# Side-chain substitutions in a minibinder against a DUF1273 protein

The starting design was an 88-residue minibinder that rested three helices against a DUF1273 domain-containing protein from Rikenellaceae.

Target sequence: MWVVNVEKNITVAFTGHRNYNRSADAELRELLEALYADGYRRFLCGMAWGFDLAAAEAVVELRAEHSDVQLIAVEPFADFRKLFRGEDAERYERVKAAADKVVVVGERGDRMDYILRNDYLVANASAIVAWWNGTKHGGTAYTVKQARKAKILCYNLCDRELPLF

Starting design: MVRLSEGLREDVELAAYLVDRSESLYALRLRRIERQTSKLTAAQRAQVYAALLEYGSGLVATPEGREQFEAHFRRKIAEYEAEARREQ

Co-folded model of the target and the binder:
């Protein structure tokens, strides 16, 4: 008998740039409804400012209409809150308070914890929703690359260049 | 010859993956492609869609999905070509 991780099959994770400009909020909402219709129920958020928090807020809105939706905060280390300032800190706290579960992946306090957090996202999801501008560097690029290697759905919401004529 | 941007190639790769896996996600991705090309002239959009058809049709996993994918893109090409003739 095969052991299958049924939770992974209904799980979406987010990845995106910290400078997210809210340009994809409407499309993200539509995408979340489509994912719900396809059977997705668990949503993993890395809790960084920018796209991560915007995505988590959209999941909370989705959950208000679909009570079986879960938001799971996945943090690189226990003191992650200490990096946040001003309005980002207030949004982080509201999102974290709204989360159904909090997972803390790392304990080193360095760059490796971010990699471990991103690996956790890919390992535990069967779809990635991204806001990635195509850069080859950084955590978003890393997570997208890992998702492609794992052959899981990767849905990018970031606008890209027009074709050349 | 139109050269597809990396972004548009990725968009159509995803559409080709979705056409026989999720009707709702496929429709959303097709709408995104249309929005991404909306500032182009009708003639340019016809060229882009022809390139997307050529690039993407071989990526579709099933014959039924490929037929649906190709029908959509051929329909859009015809629509944009007709629009381009009216704009001259």

Binder helix 1 lay against target L153 and Y155, helix 2 presented leucines and arginines to the target's helical E27–L35 stretch, and helix 3 met the target's tail at P163 and F165. All structures were modeled, and every binding effect was a prediction rather than a measurement. Each variant was made from the best design so far, termed the template.

## Helix 2 and its surroundings

After L25V and Q47M, the binder was predicted to bind more loosely, and the template was kept. In helix 2, L25 had packed against target A34 and L35, whereas the shorter valine met target L31 and Y155. In helix 3, methionine only grazed target F165, where glutamine had packed. Either substitution could have been responsible.

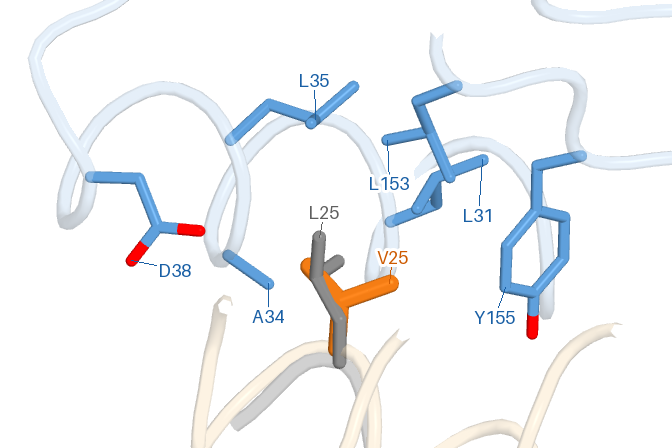
L25V near target L31, A34, L35 and Y155, with the old side chain gray, the new one orange and target residues blue. Here and below, any dashes link polar atoms that lie close in one sampled model; the text follows the consensus of the predictions, so the two can differ.

When L28Y was introduced, the model showed tighter binding, and this variant became the template. The helix 2 tyrosine kept leucine's contacts with target E30 and L31 and added packing and a hydrogen bond to target E27. A ring with a polar tip probably suited this partly acidic surface, although binder R29 and R32 lost hydrogen bonds to the target backbone.

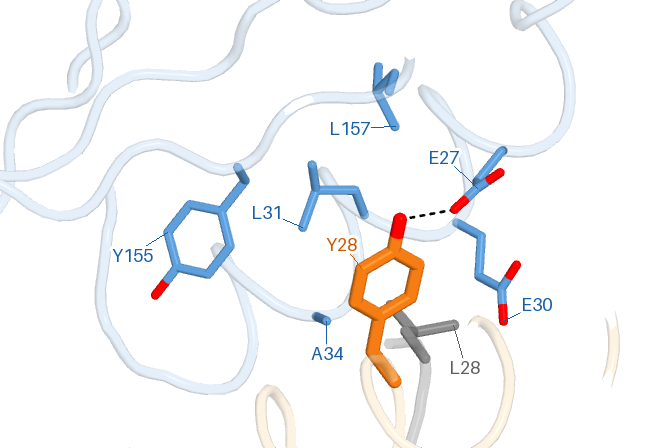
L28Y beside target E27, E30 and L31.

Together, G7Q, R29K and R32V strengthened predicted binding and were carried forward. In helix 1, glutamine formed hydrogen bonds to target D159 and the backbone of R160 and E161, where glycine had made little contact. In helix 2, position 29 remained marginal to target Y155, while valine surrendered arginine's salt bridge to target E27 and its backbone hydrogen bonds. The glutamine's gains may have outweighed that loss, but no substitution was isolated.

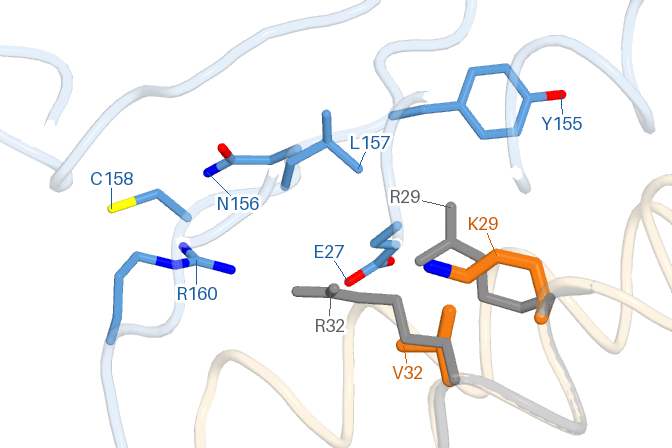
R32V and R29K with target E27, Y155 and N156–C158.

The effect of V32R alone was computed to be favorable, and the restored arginine entered the template. Where valine had scarcely reached target E27, arginine formed salt bridges with target E27 and D159 and hydrogen-bonded to the backbone of N156. Its length and charge appeared to suit this site, suggesting that the preceding variant had improved despite its valine.

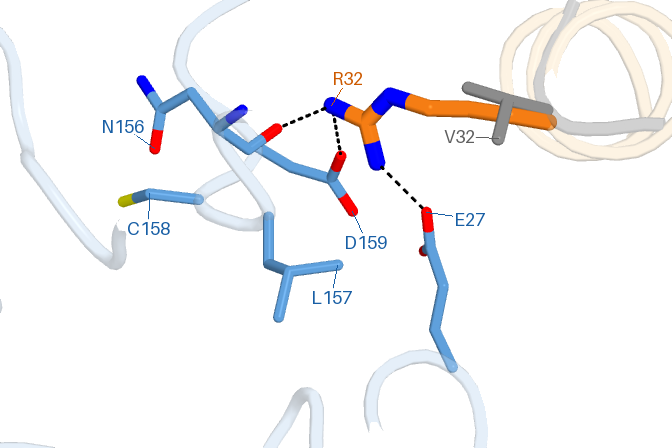
V32R among target E27, N156 and D159.

## The target's C-terminal loop and adjoining surface

In simulations of the complex, the K39P variant bound about as favorably as the template and was not retained. The lysine, in the loop after helix 2, had no persistent target contact. Proline packed against target L162 without evident benefit.

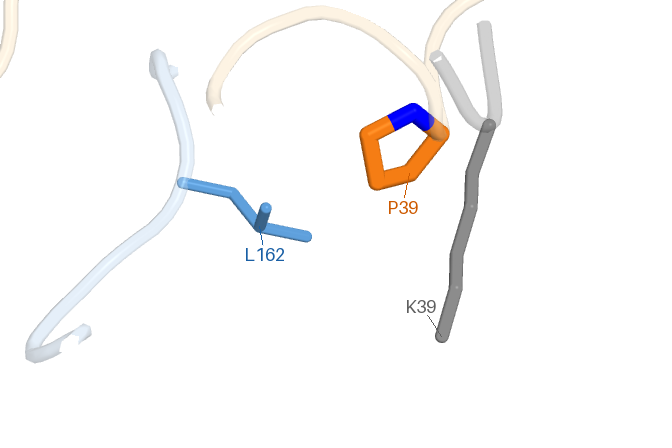
K39P beside target L162.

After Q7G, Y28W and T41S, the binder was expected to bind much as before, so the template stood. Tryptophan extended the packing at position 28 to target Y155 and L157, while glycine gave up glutamine's contacts with target D159 and the R160 backbone. Neither residue at loop position 41 engaged the target steadily. Gains and losses may have cancelled, or each may have been small.

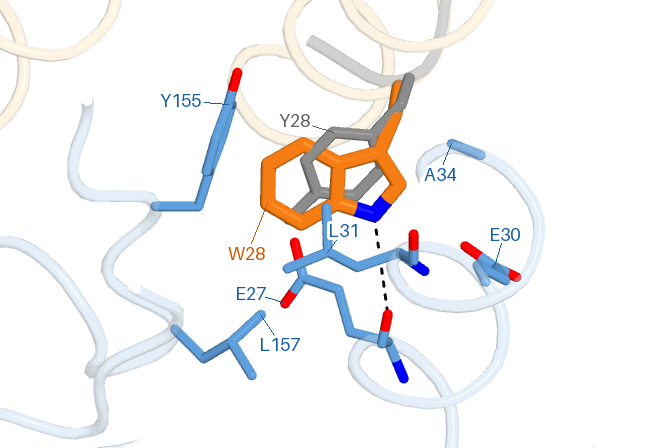
Y28W among target E27, E30, L31, Y155 and L157.

Introducing Q7G with K29V gave tighter predicted binding and a new template. Glycine again gave up glutamine's contacts, but its backbone now hydrogen-bonded to target R160, which also gained a salt bridge with binder D11. Binder S5 regained a bond to the backbone of target E161, while binder R32 lost its bridge to target D159. Valine, like lysine, only brushed target Y155, so its contacts revealed no role for it, and credit could not be divided.

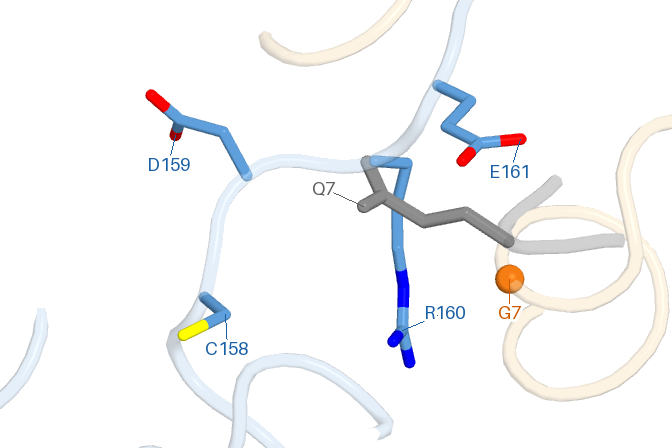
Q7G beside target D159, R160 and E161.

R3V and L8I left modeled binding essentially unchanged and were set aside. In the binder's N-terminal loop, valine lost arginine's packing against target L164 but kept the bond between their backbones, which needs no particular side chain. In helix 1, isoleucine preserved leucine's contact with target P163 and also reached R160.

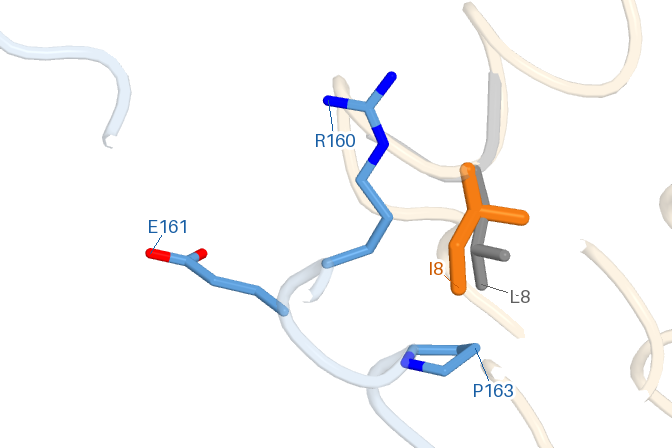
L8I next to target R160, E161 and P163.

## Around target E27, Y155 and R160

The computed effect of L14W, R32D and Q44V was strongly unfavorable, and none was kept. Aspartate lost arginine's salt bridge to target E27 and its bonds to the N156 and C158 backbone, meeting target Y155 instead. In helix 1, tryptophan traded packing on target Y155 for a bond to the C154 backbone, while position 44 in helix 3 still contacted target F165. Charge reversal near an acidic residue was a plausible cause, though not isolated.

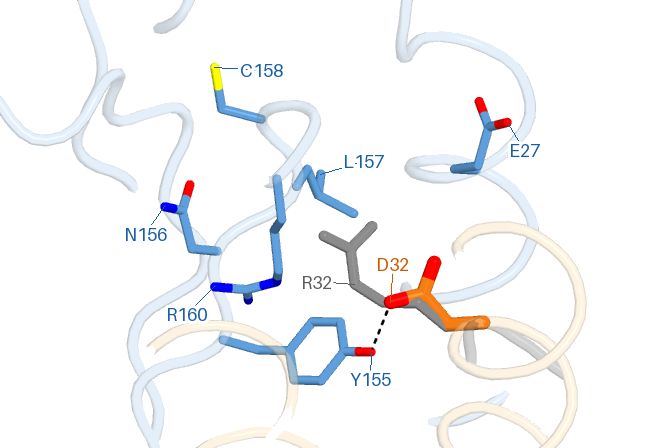
R32D with target E27, Y155, N156 and C158.

In the modeled complex, the variant carrying L4Y, R32E and L40V bound less favorably than the template and was dropped. Glutamate also forfeited the arginine's salt bridge and backbone bonds. At loop position 40, valine retained target F165 but lost leucine's contacts with L162 and P163, while loop position 4 stayed peripheral to target P163. Both lost charge pairing and reduced packing may have contributed.

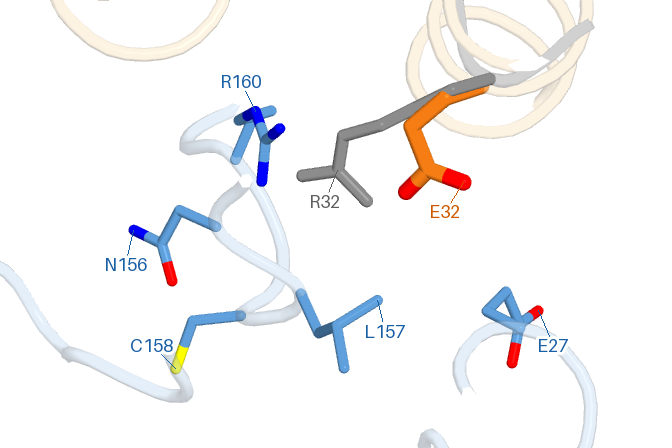
R32E near target E27, L157 and R160.

After L18V and L25N, the binder was predicted to bind far more loosely, leaving the template in place. Shortening L18 in helix 1 removed its contact with target Y155. Asparagine at position 25 hydrogen-bonded to target D38 and Y155 but lost leucine's packing on A34, L35 and Y155. The new polar bonds apparently could not replace the hydrophobic contact of the two leucines.

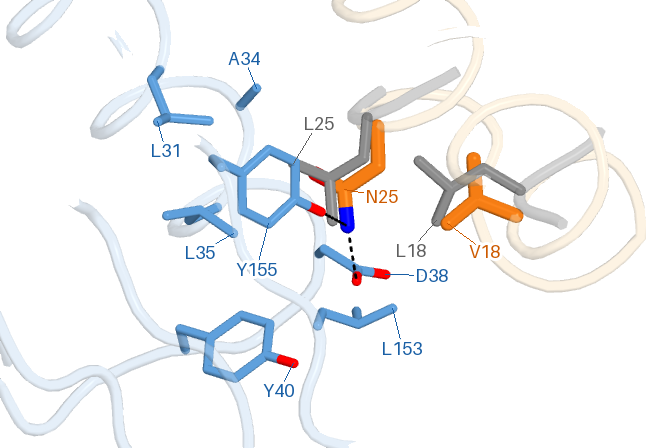
L25N and L18V around target A34, L35, D38 and Y155.

When G7K was introduced alone, the model showed looser binding, and glycine was retained. Lysine reached the backbone of target N156 and C158, but glycine's bond to target R160 disappeared, as did binder D11's salt bridge. Binder R32 also lost contact with target L157 and C158, suggesting that the long, positive lysine competed with it for this loop.

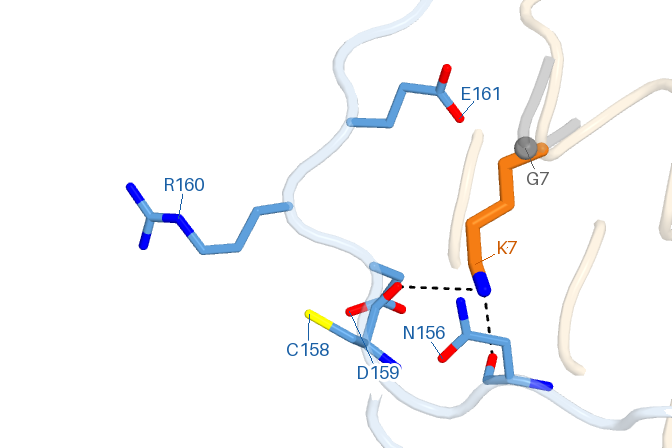
G7K beside target N156, C158 and R160.

L18Y with Q47Y greatly weakened predicted binding, and the pair was discarded. Tyrosine at position 18 kept leucine's packing on target Y155, hydrogen-bonded to it and reached L153, whereas tyrosine at position 47 largely lost target F165. Binder R32 and Q36 also lost hydrogen bonds. The larger rings may have disturbed the fit, but the contacts did not fully explain so large a decline.

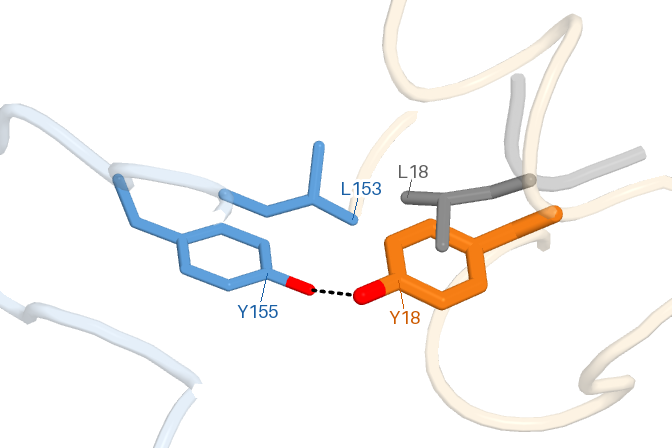
L18Y against target L153 and Y155.

## The flanks at target F165 and A34

Q47V was computed to be neutral for binding and was not adopted. Valine packed against target F165 as glutamine had, suggesting that this contact did not require an amide.

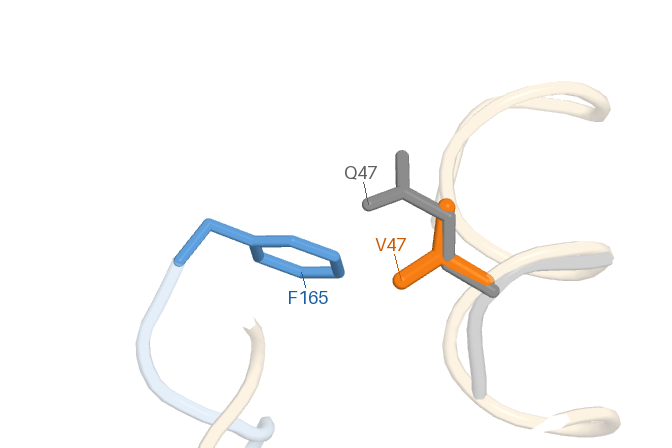
Q47V beside target F165.

In simulations, the S24V variant bound about as favorably as the template, which was kept. Early in helix 2, valine exchanged serine's hydrogen bond to the backbone of target A34 for additional packing on A37 and D38. Binder S5, G7 and R32 each lost a contact, possibly offsetting any gain.

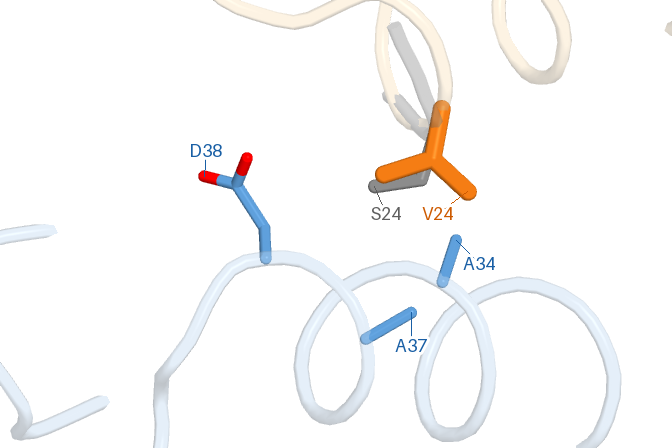
S24V with target A34, A37 and D38.

## The interface as a whole

The best design came from the Q7G and K29V variant. It differed from the start only by L28Y and R29V, yet was predicted to bind far better, with a confidently modeled interface.

Final design: MVRLSEGLREDVELAAYLVDRSESLYAYVLRRIERQTSKLTAAQRAQVYAALLEYGSGLVATPEGREQFEAHFRRKIAEYEAEARREQ

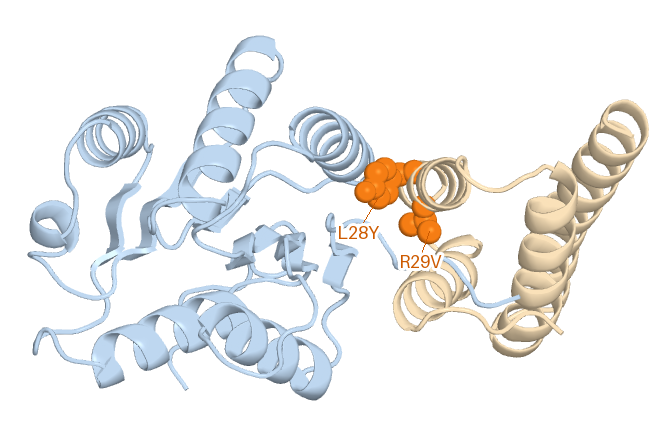
The final complex, with the target pale blue, the binder pale orange and the side chains that differ from the start as orange spheres.

The predictions most directly favored three binder residues: tyrosine at position 28 against target E27, E30 and L31; arginine at 32, linking target E27 to the N156–C158 backbone; and glycine rather than lysine at 7, beside target R160. Combined substitutions also supported leucines at binder positions 18 and 25, covering target Y155, A34 and L35, and at 40, against the hydrophobic tail. Binder positions 3, 8, 24 and 39 tolerated the replacements tried, and 47 accepted valine. With the caution that these changes were never tested singly, the predictions favored avoiding acidic residues at 32, shorter or polar side chains at 25, and either valine or tyrosine at 18.